The target was a tetratricopeptide repeat protein from Streptomyces goshikiensis.

Target sequence: WAAQAFTELLTDHQRVLGNNHPDTLNSRGNLATWRGKAGDPAGAAQAFTELLTDAVRVLGAEHPLVEAVHRAAAYWREKAERGS

Starting antibody Fv, numbered sequentially along each chain: VH: QVQLVQSGAEVKKPGASVKVSCKASGYTFTDYYTNWVRQAPGQGLEWMGLIYASFRDTNYAQKLQGRVTMTTDTSTSTAYMELRSLRSDDTAVYYCARSDDDDGAEYWGQGTLVTVSS VL: DIQMTQSPSSLSASVGDRVTITCKASQNGFLLQGWYQQKPGKAPKRLIYSGSTLASGVPSRFSGSGSGTEFTLTISNLQPEDFATYYCQQAFLFIWTFGQGTKLEIK

Co-folded model of the target and the binder:
Amino acid sequence: WAAQAFTELLTDHQRVLGNNHPDTLNSRGNLATWRGKAGDPAGAAQAFTELLTDAVRVLGAEHPLVEAVHRAAAYWREKAERGS
Amino acid sequence: QVQLVQSGAEVKKPGASVKVSCKASGYTFTDYYTNWVRQAPGQGLEWMGLIYASFRDTNYAQKLQGRVTMTTDTSTSTAYMELRSLRSDDTAVYYCARSDDDDGAEYWGQGTLVTVSS
Amino acid sequence: DIQMTQSPSSLSASVGDRVTITCKASQNGFLLQGWYQQKPGKAPKRLIYSGSTLASGVPSRFSGSGSGTEFTLTISNLQPEDFATYYCQQAFLFIWTFGQGTKLEIK
Repeated sequence: WAAQAFTELLTDHQRVLGNNHPDTLNSRGNLATWRGKAGDPAGAAQAFTELLTDAVRVLGAEHPLVEAVHRAAAYWREKAERGS
Repeated sequence: QVQLVQSGAEVKKPGASVKVSCKASGYTFTDYYTNWVRQAPGQGLEWMGLIYASFRDTNYAQKLQGRVTMTTDTSTSTAYMELRSLRSDDTAVYYCARSDDDDGAEYWGQGTLVTVSS
Repeated sequence: DIQMTQSPSSLSASVGDRVTITCKASQNGFLLQGWYQQKPGKAPKRLIYSGSTLASGVPSRFSGSGSGTEFTLTISNLQPEDFATYYCQQAFLFIWTFGQGTKLEIK
């Protein structure tokens, strides 16, 4: 299943690259996306909010990934509020 | 039932601007991103950027930063793409496409040919 | 940034053949992958999304698969209407990247 595959990839990225590597941050983004697509938009929104905090700390507020994560958090929060 | 209907073909001179419209119907416009994709004659597809109508939140392809503006009018369910400082290599068919959930697009507009020639 | 390299750039085949088009991502393949068909003068039509899910109304002779950084579109039992240009696509946090395209021509 896609969520299982993304979880395994994240674990490998954390072990090999560390929690602050851009690929590790990207893996967290994919896992959060699949969580939302699996019917948990509130959980996705929370995961992206947590990722945003770390991405700002690691990459700086003006990094393109930070803007993308911020938009994803807002998207899934609105989906959760509409009950989708 | 879902439809995206774009404005008609345009002919422009270098240095001018163009604004292409994309009118949505058959869905709640504010629930989805509208993407813009262009295709030069005989070439592949190039993503230009997107806008989320609910927040007017935008993200543009890096090569187009500073030349492109995407907007919406939620009262008419219409998305717009404006490209400024046109060059001959901006000649292309411009498509709008609807997406949600970060997984591409099922619904596309019919395309708008923009020709930039002196 | 993620690059998508699609191969072959063109392909000739006969009705009834099985063909495979490959797309390689520059980063590991945890990204959402899609495939599009485009005929001259028409907008792209989505065939595959989420890596391997068929879009509505797409015949089962189309299939998507992949692992790591390599993804494939397979068309079995080619039909006359399948001769078109095919594009792979990936999406990551609402940013899209397309492959260069593969033109599939009748032999």

All structures and binding outcomes described here were computed rather than measured.

The first mutant combined heavy Y33F, heavy D100E and light F30I, and scored about level with the parent sequence. Heavy Phe33 kept the tyrosine's contact with target Tyr75 and added Arg71, while heavy Glu100 formed a backbone hydrogen bond to Tyr75. Light Ile30, however, only grazed target Asn30, where phenylalanine had rested against both Asn26 and Asn30. Gains and losses may have cancelled.

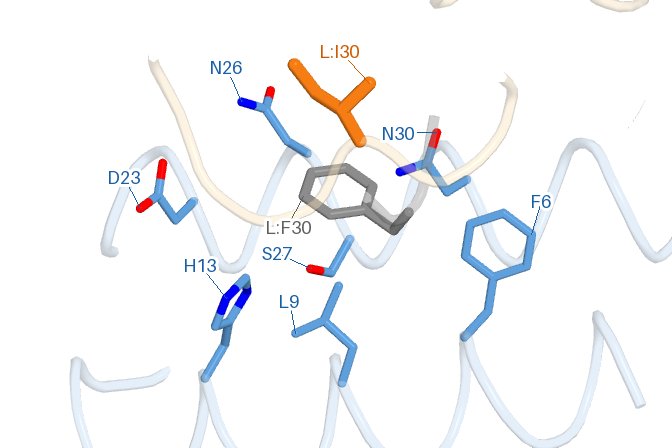
Light F30I near target Asn26 and Asn30, with the old side chain gray, the new one orange and target residues blue. Here and below, any dashes link polar atoms that lie close in one sampled model; the description keeps to bonds found in a majority of the models.

Heavy S54Y, F55L and D100K together were strongly disfavored by the calculation. In the parent sequence, heavy Ser54 hydrogen-bonded to target Glu78, heavy Phe55 lay against Ala74 and Glu78, and heavy Asp100 had no stable partner. The mutant could not be placed reliably, leaving the cause unresolved.

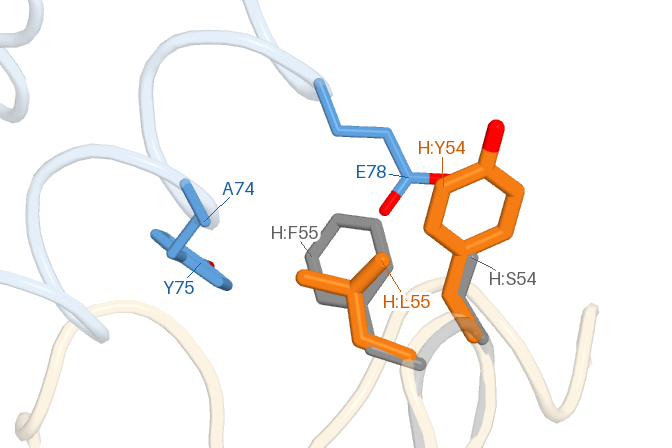
Heavy S54Y and F55L overlaid on the parent pose, beside target Ala74, Tyr75 and Glu78.

Light W96T came out behind in the prediction. The tryptophan had made no lasting contact with the target, yet the binding mode became uncertain without it. Its large ring may have supported the binding loops where the heavy and light domains meet.

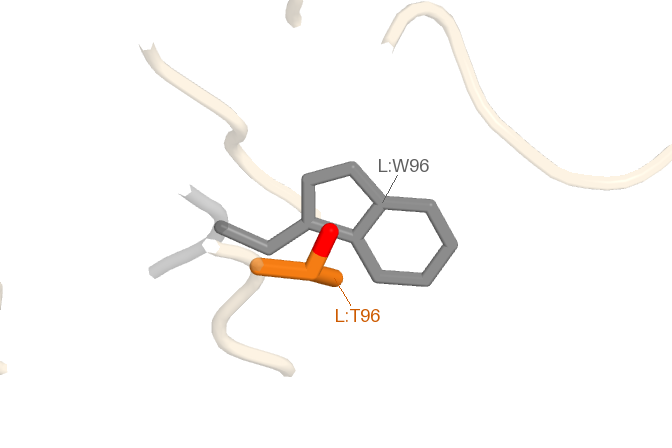
Light W96T, with no target residue near enough to show.

Pairing heavy S54F with light F92L left predicted binding essentially unchanged, although the antibody took a different pose. Heavy position 54 lost its hydrogen bond to target Glu78 along with its hydroxyl. Light position 92 exchanged target Asn26, Asn30 and Leu65 for Arg71 and Ala72, which may have compensated.

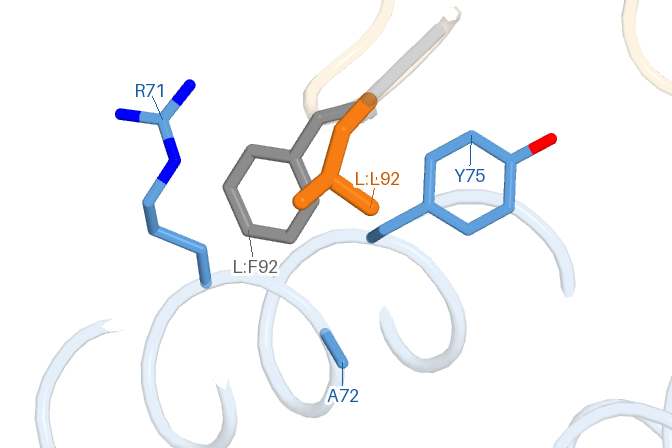
Light F92L near target Arg71, Ala72 and Tyr75, with the parent overlaid on the new pose.

Light F30Q alone made no appreciable difference to the prediction. Glutamine merely brushed target Asn30, giving up the ring's packing against Asn26 and Asn30. The aromatic contact with this polar patch therefore seemed dispensable.

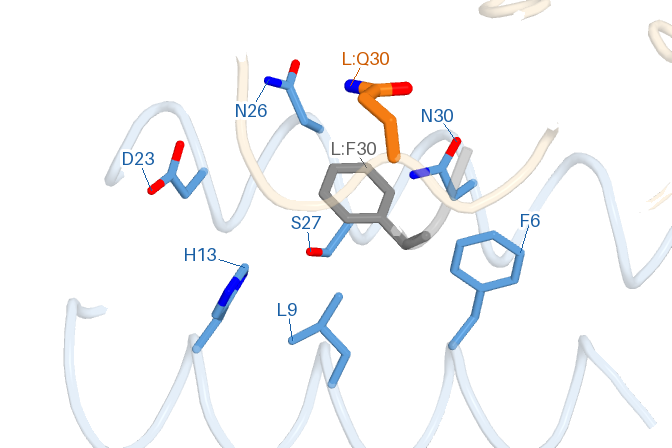
Light F30Q beside target Asn26 and Asn30.

Heavy Y33F with light F30Q was predicted to boost binding, and this mutant became the parent sequence. Heavy Phe33 again reached target Arg71 as well as Tyr75. Light Gln30 remained peripheral, light Leu31 gained contact with target Trp34, and heavy Asp103 stopped packing against target Lys37. Since F30Q alone had been neutral, the comparison pointed to Y33F, at least in this background. Removing the hydroxyl perhaps let the ring settle more easily between the arginine and tyrosine side chains.

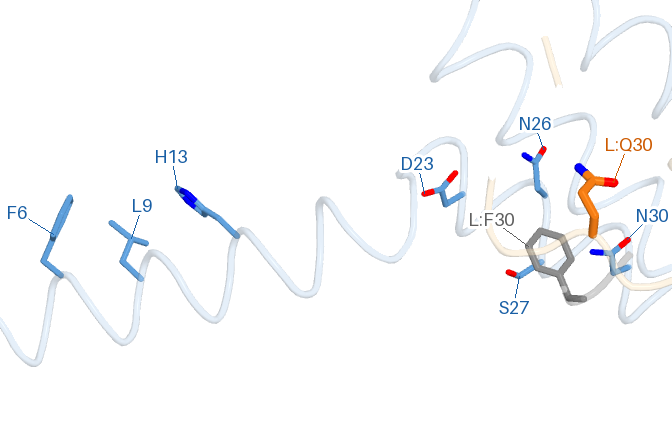
Light F30Q in the double mutant, near target Asn26 and Asn30.

A mutant carrying heavy D102Y and light F94Q scored below the new parent sequence. Heavy Tyr102 left target Thr33 to lie against Ala72 and Tyr75, hydrogen-bonding to the Ala72 backbone. Light Phe94 had covered those same residues, whereas its glutamine replacement met only target Arg71. The incoming tyrosine may have been a poor stand-in for the lost ring, and heavy Phe33 also slipped off Arg71.

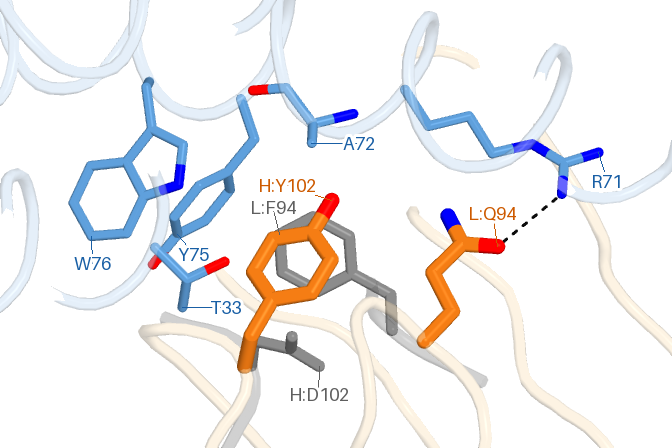
Heavy D102Y and light F94Q around target Thr33, Arg71, Ala72 and Tyr75.

Heavy T58V and light S50K were jointly predicted to diminish binding. Heavy position 58 kept its hydrogen bond to target Arg71, as expected of a backbone interaction. Light Lys50 leaned on target Trp34 more than serine had, but brought a positive charge close to Lys37. That repulsion was a plausible cost, as was heavy Asp101 abandoning target Tyr75 and Trp76 while pairing with Lys37.

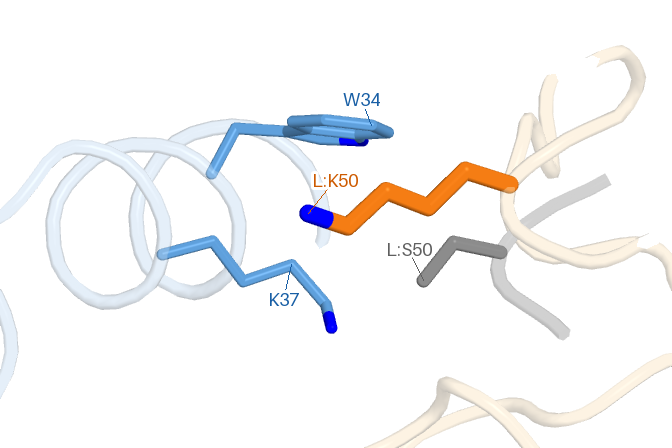
Light S50K beside target Trp34 and Lys37.

With heavy L50E, heavy F55K and light I95V, the prediction hardly moved, and the parent sequence was retained. Heavy Lys55 gave up target Ala74 but formed a salt bridge with Glu78. Heavy Glu50, like leucine, only skimmed target Arg71, and light position 95 stayed out of contact. Heavy Phe33, Asp57 and Thr58 all lost interactions with Arg71, possibly offsetting the new ion pair.

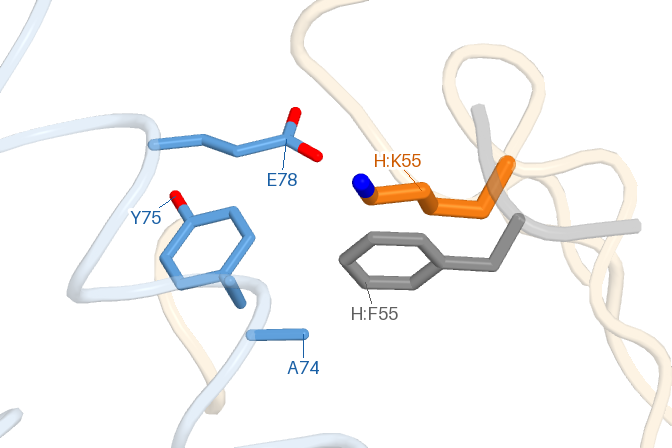
Heavy F55K near target Ala74, Tyr75 and Glu78.

The combination of heavy D57G, light L32F and light F92V came out far behind in the prediction. It removed the carboxylate paired with target Arg71, enlarged the leucine fitted against Thr33, Trp34 and Lys37, and shrank the side chain covering Asn26, Asn30 and Leu65. No dependable pose emerged, so these effects could not be separated.

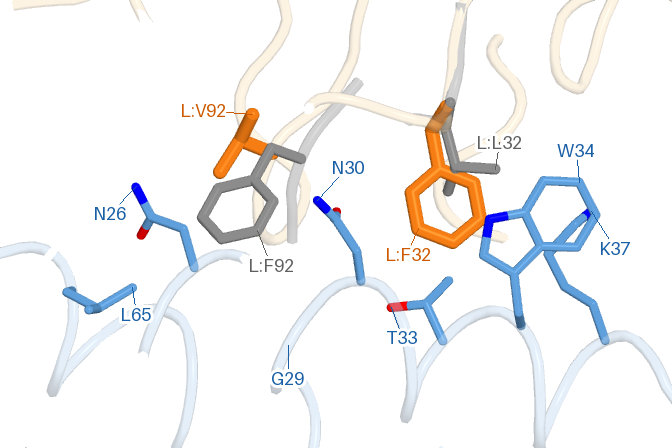
Light L32F and F92V overlaid on the parent pose, near target Asn26, Asn30, Thr33, Trp34 and Leu65.

Heavy Y52L with heavy D57P scored far below the parent sequence. Heavy Tyr52 had used its ring against target Tyr75 and its hydroxyl to bond with Glu78; leucine did neither. Proline, uncharged and conformationally restrictive, could not preserve the salt bridge from heavy Asp57 to target Arg71. Weakening several attachments along one helix probably explained the decline.

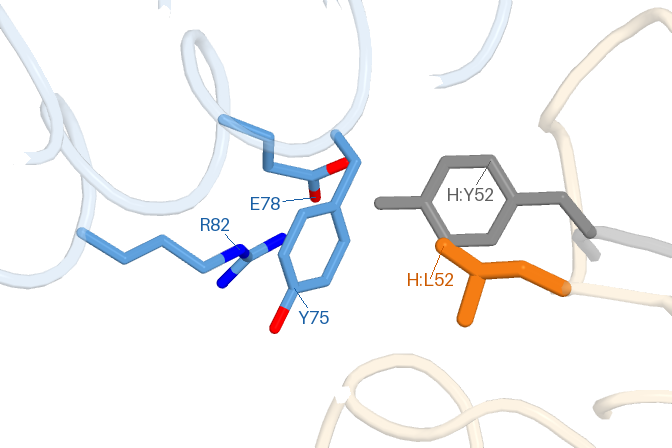
Heavy Y52L near target Tyr75, Glu78 and Arg82.

The calculation disfavored the mutant bearing heavy L50R, F55S and D103I. Heavy Arg50 put a like charge beside target Arg71, heavy Ser55 lost the ring's contacts with Ala74 and Glu78, and heavy Ile103 forfeited a salt bridge to Lys37. Heavy Tyr52 also lost its hydrogen bond to target Glu78. New hydrogen bonds to target Arg82 apparently did not make up the difference.

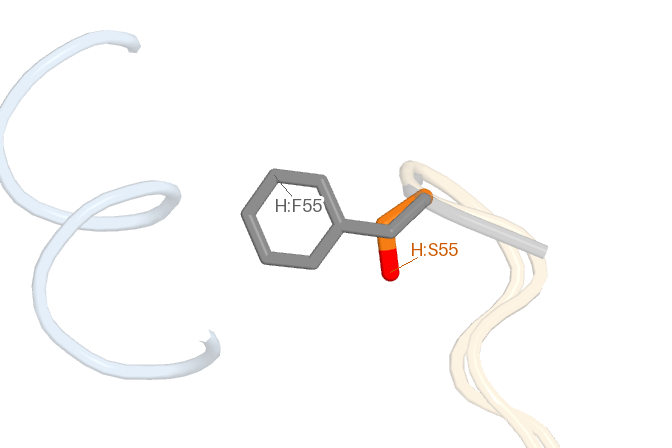
Heavy F55S with the parent overlaid on the new pose and no target residue in range.

Heavy D31Q came out ahead in the prediction and was carried into the parent sequence. Glutamine kept the aspartate's packing against target Arg82 but gave up the salt bridge, while heavy Asp101 gained packing against target Tyr75. An exposed ion pair often contributes little because water competes for both charges, so a neutral residue may have cost little here while allowing a closer fit elsewhere.

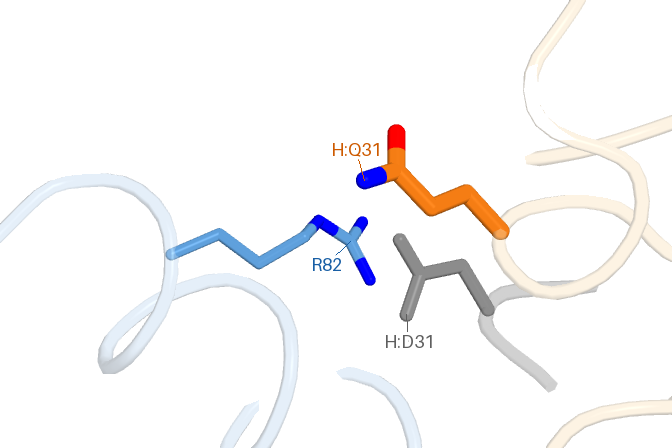
Heavy D31Q beside target Arg82.

Introducing heavy S54R, heavy D102Y and light F92D was predicted to diminish binding. Heavy Arg54 turned a hydrogen bond with target Glu78 into a salt bridge, and heavy Tyr102 engaged Thr33, Tyr75 and Trp76. Light Asp92, however, lost the phenylalanine's hold on target Asn26, Asn30 and Leu65. A charge probably suited that partly nonpolar surface poorly, although D102Y had now appeared in two disfavored mutants and could have shared responsibility.

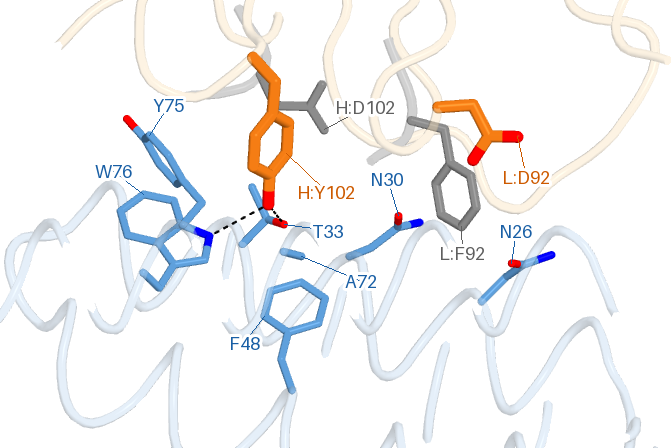
Heavy D102Y and light F92D among target Asn26, Asn30, Thr33, Tyr75 and Trp76.

Heavy F33I, light G29A and light F94Y together were heavily disfavored by the calculation, which found no convincing pose. Light Gly29 had only skirted target Phe6 and Leu9, but both phenylalanines had rested on target Tyr75. Removing one ring and adding a hydroxyl to the other may have spoiled that fit.

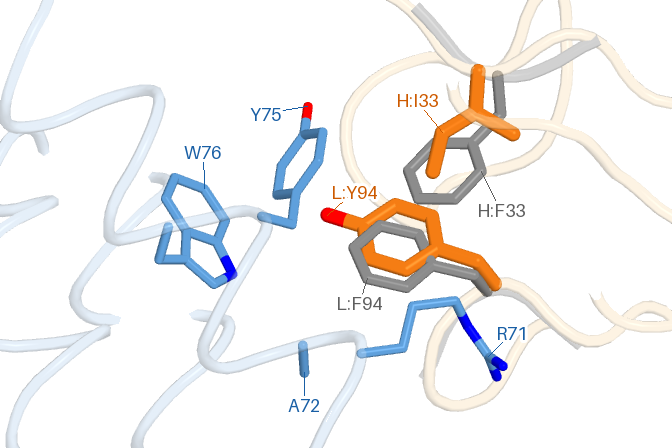
Heavy F33I and light F94Y around target Arg71, Ala72, Tyr75 and Trp76.

The mutant with heavy N59G, light G29V and light T53I scored above the parent sequence and replaced it. The substituted residues explained little directly: heavy Gly59 lost most of the asparagine's contact with target Arg71, light Val29 grazed Asn30, and light position 53 remained out of contact. However, light Gln30 now lay against target Leu9 and hydrogen-bonded to Asn30. Heavy Asp101 gained a backbone hydrogen bond to target Lys37 as heavy Asp103 lost its salt bridge there. The benefit may have come from repositioned loops, though no single substitution could be credited.

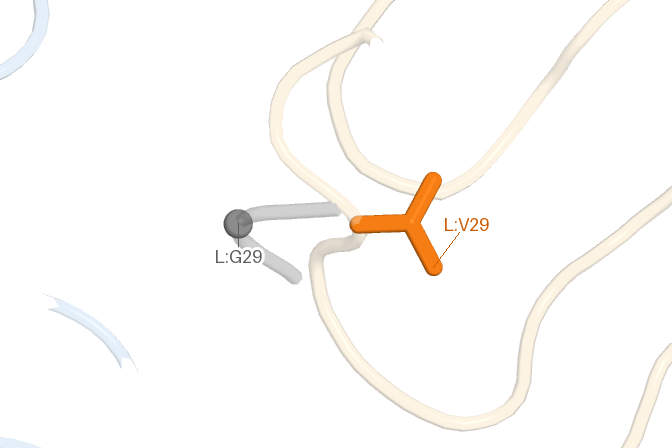
Light G29V with the parent overlaid on the new pose and no target residue close enough to draw.

Heavy D57P with light L93Y fell far behind in the prediction and yielded no trustworthy pose. Heavy Asp57 had lain against target Arg71, while light Leu93 had occupied a hydrophobic pocket formed by target Gly29, Phe48, Ala68 and Val69. Tyrosine may have been too large for it, but the proline, present in an earlier strongly disfavored mutant, was also suspect.

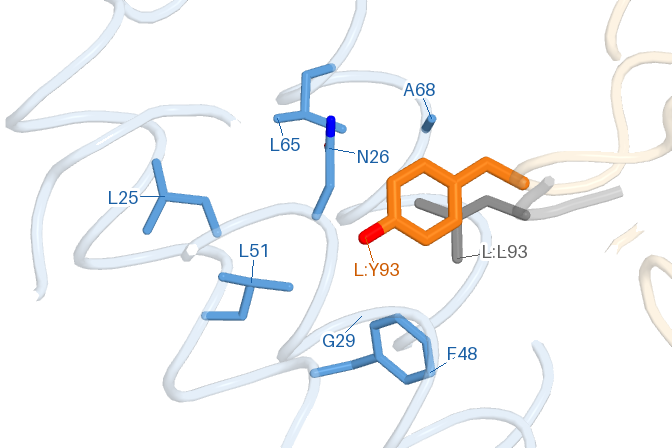
Light L93Y near target Gly29, Phe48, Leu65 and Ala68.

The best design thus carried heavy D31Q, Y33F and N59G with light G29V, F30Q and T53I. It scored far above the starting antibody, with moderate confidence in the modelled interface.

Final sequence: VH: QVQLVQSGAEVKKPGASVKVSCKASGYTFTQYFTNWVRQAPGQGLEWMGLIYASFRDTGYAQKLQGRVTMTTDTSTSTAYMELRSLRSDDTAVYYCARSDDDDGAEYWGQGTLVTVSS VL: DIQMTQSPSSLSASVGDRVTITCKASQNVQLLQGWYQQKPGKAPKRLIYSGSILASGVPSRFSGSGSGTEFTLTISNLQPEDFATYYCQQAFLFIWTFGQGTKLEIK

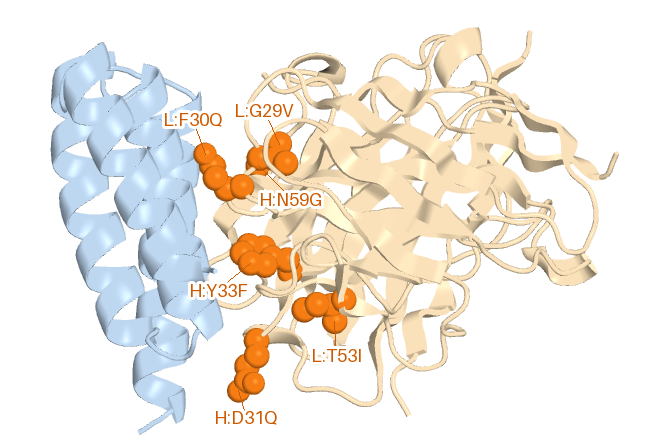
The final complex, with the target pale blue, the antibody pale orange and substituted side chains as orange spheres.

Overall, the predictions favored aromatic rings around target Tyr75, supplied by heavy Phe33, heavy Tyr52 and light Phe94. Heavy Tyr52 and Ser54 offered hydroxyls to target Glu78, heavy Asp57 and the Thr58 backbone met Arg71, and heavy Asp101 linked Lys37, Tyr75, Trp76 and Lys79. The best design also kept leucine at light 93 for the target's Phe48 pocket, leucine at light 32 against Thr33 and Trp34, and a large hydrophobic residue at light 92 near Leu65. Neutral glutamines suited the edges, at heavy 31 by target Arg82 and light 30 by Asn30.

The calculation disfavored losing light Trp96. On the weaker evidence of combined substitutions, it also disfavored positive charges near target Lys37 or Arg71, proline at heavy 57, tyrosine at heavy 102, bulkier replacements for light Leu32 and Leu93, and disturbing the rings around target Tyr75. New salt bridges to target Glu78 brought no net predicted gain in mutants that lost contacts elsewhere.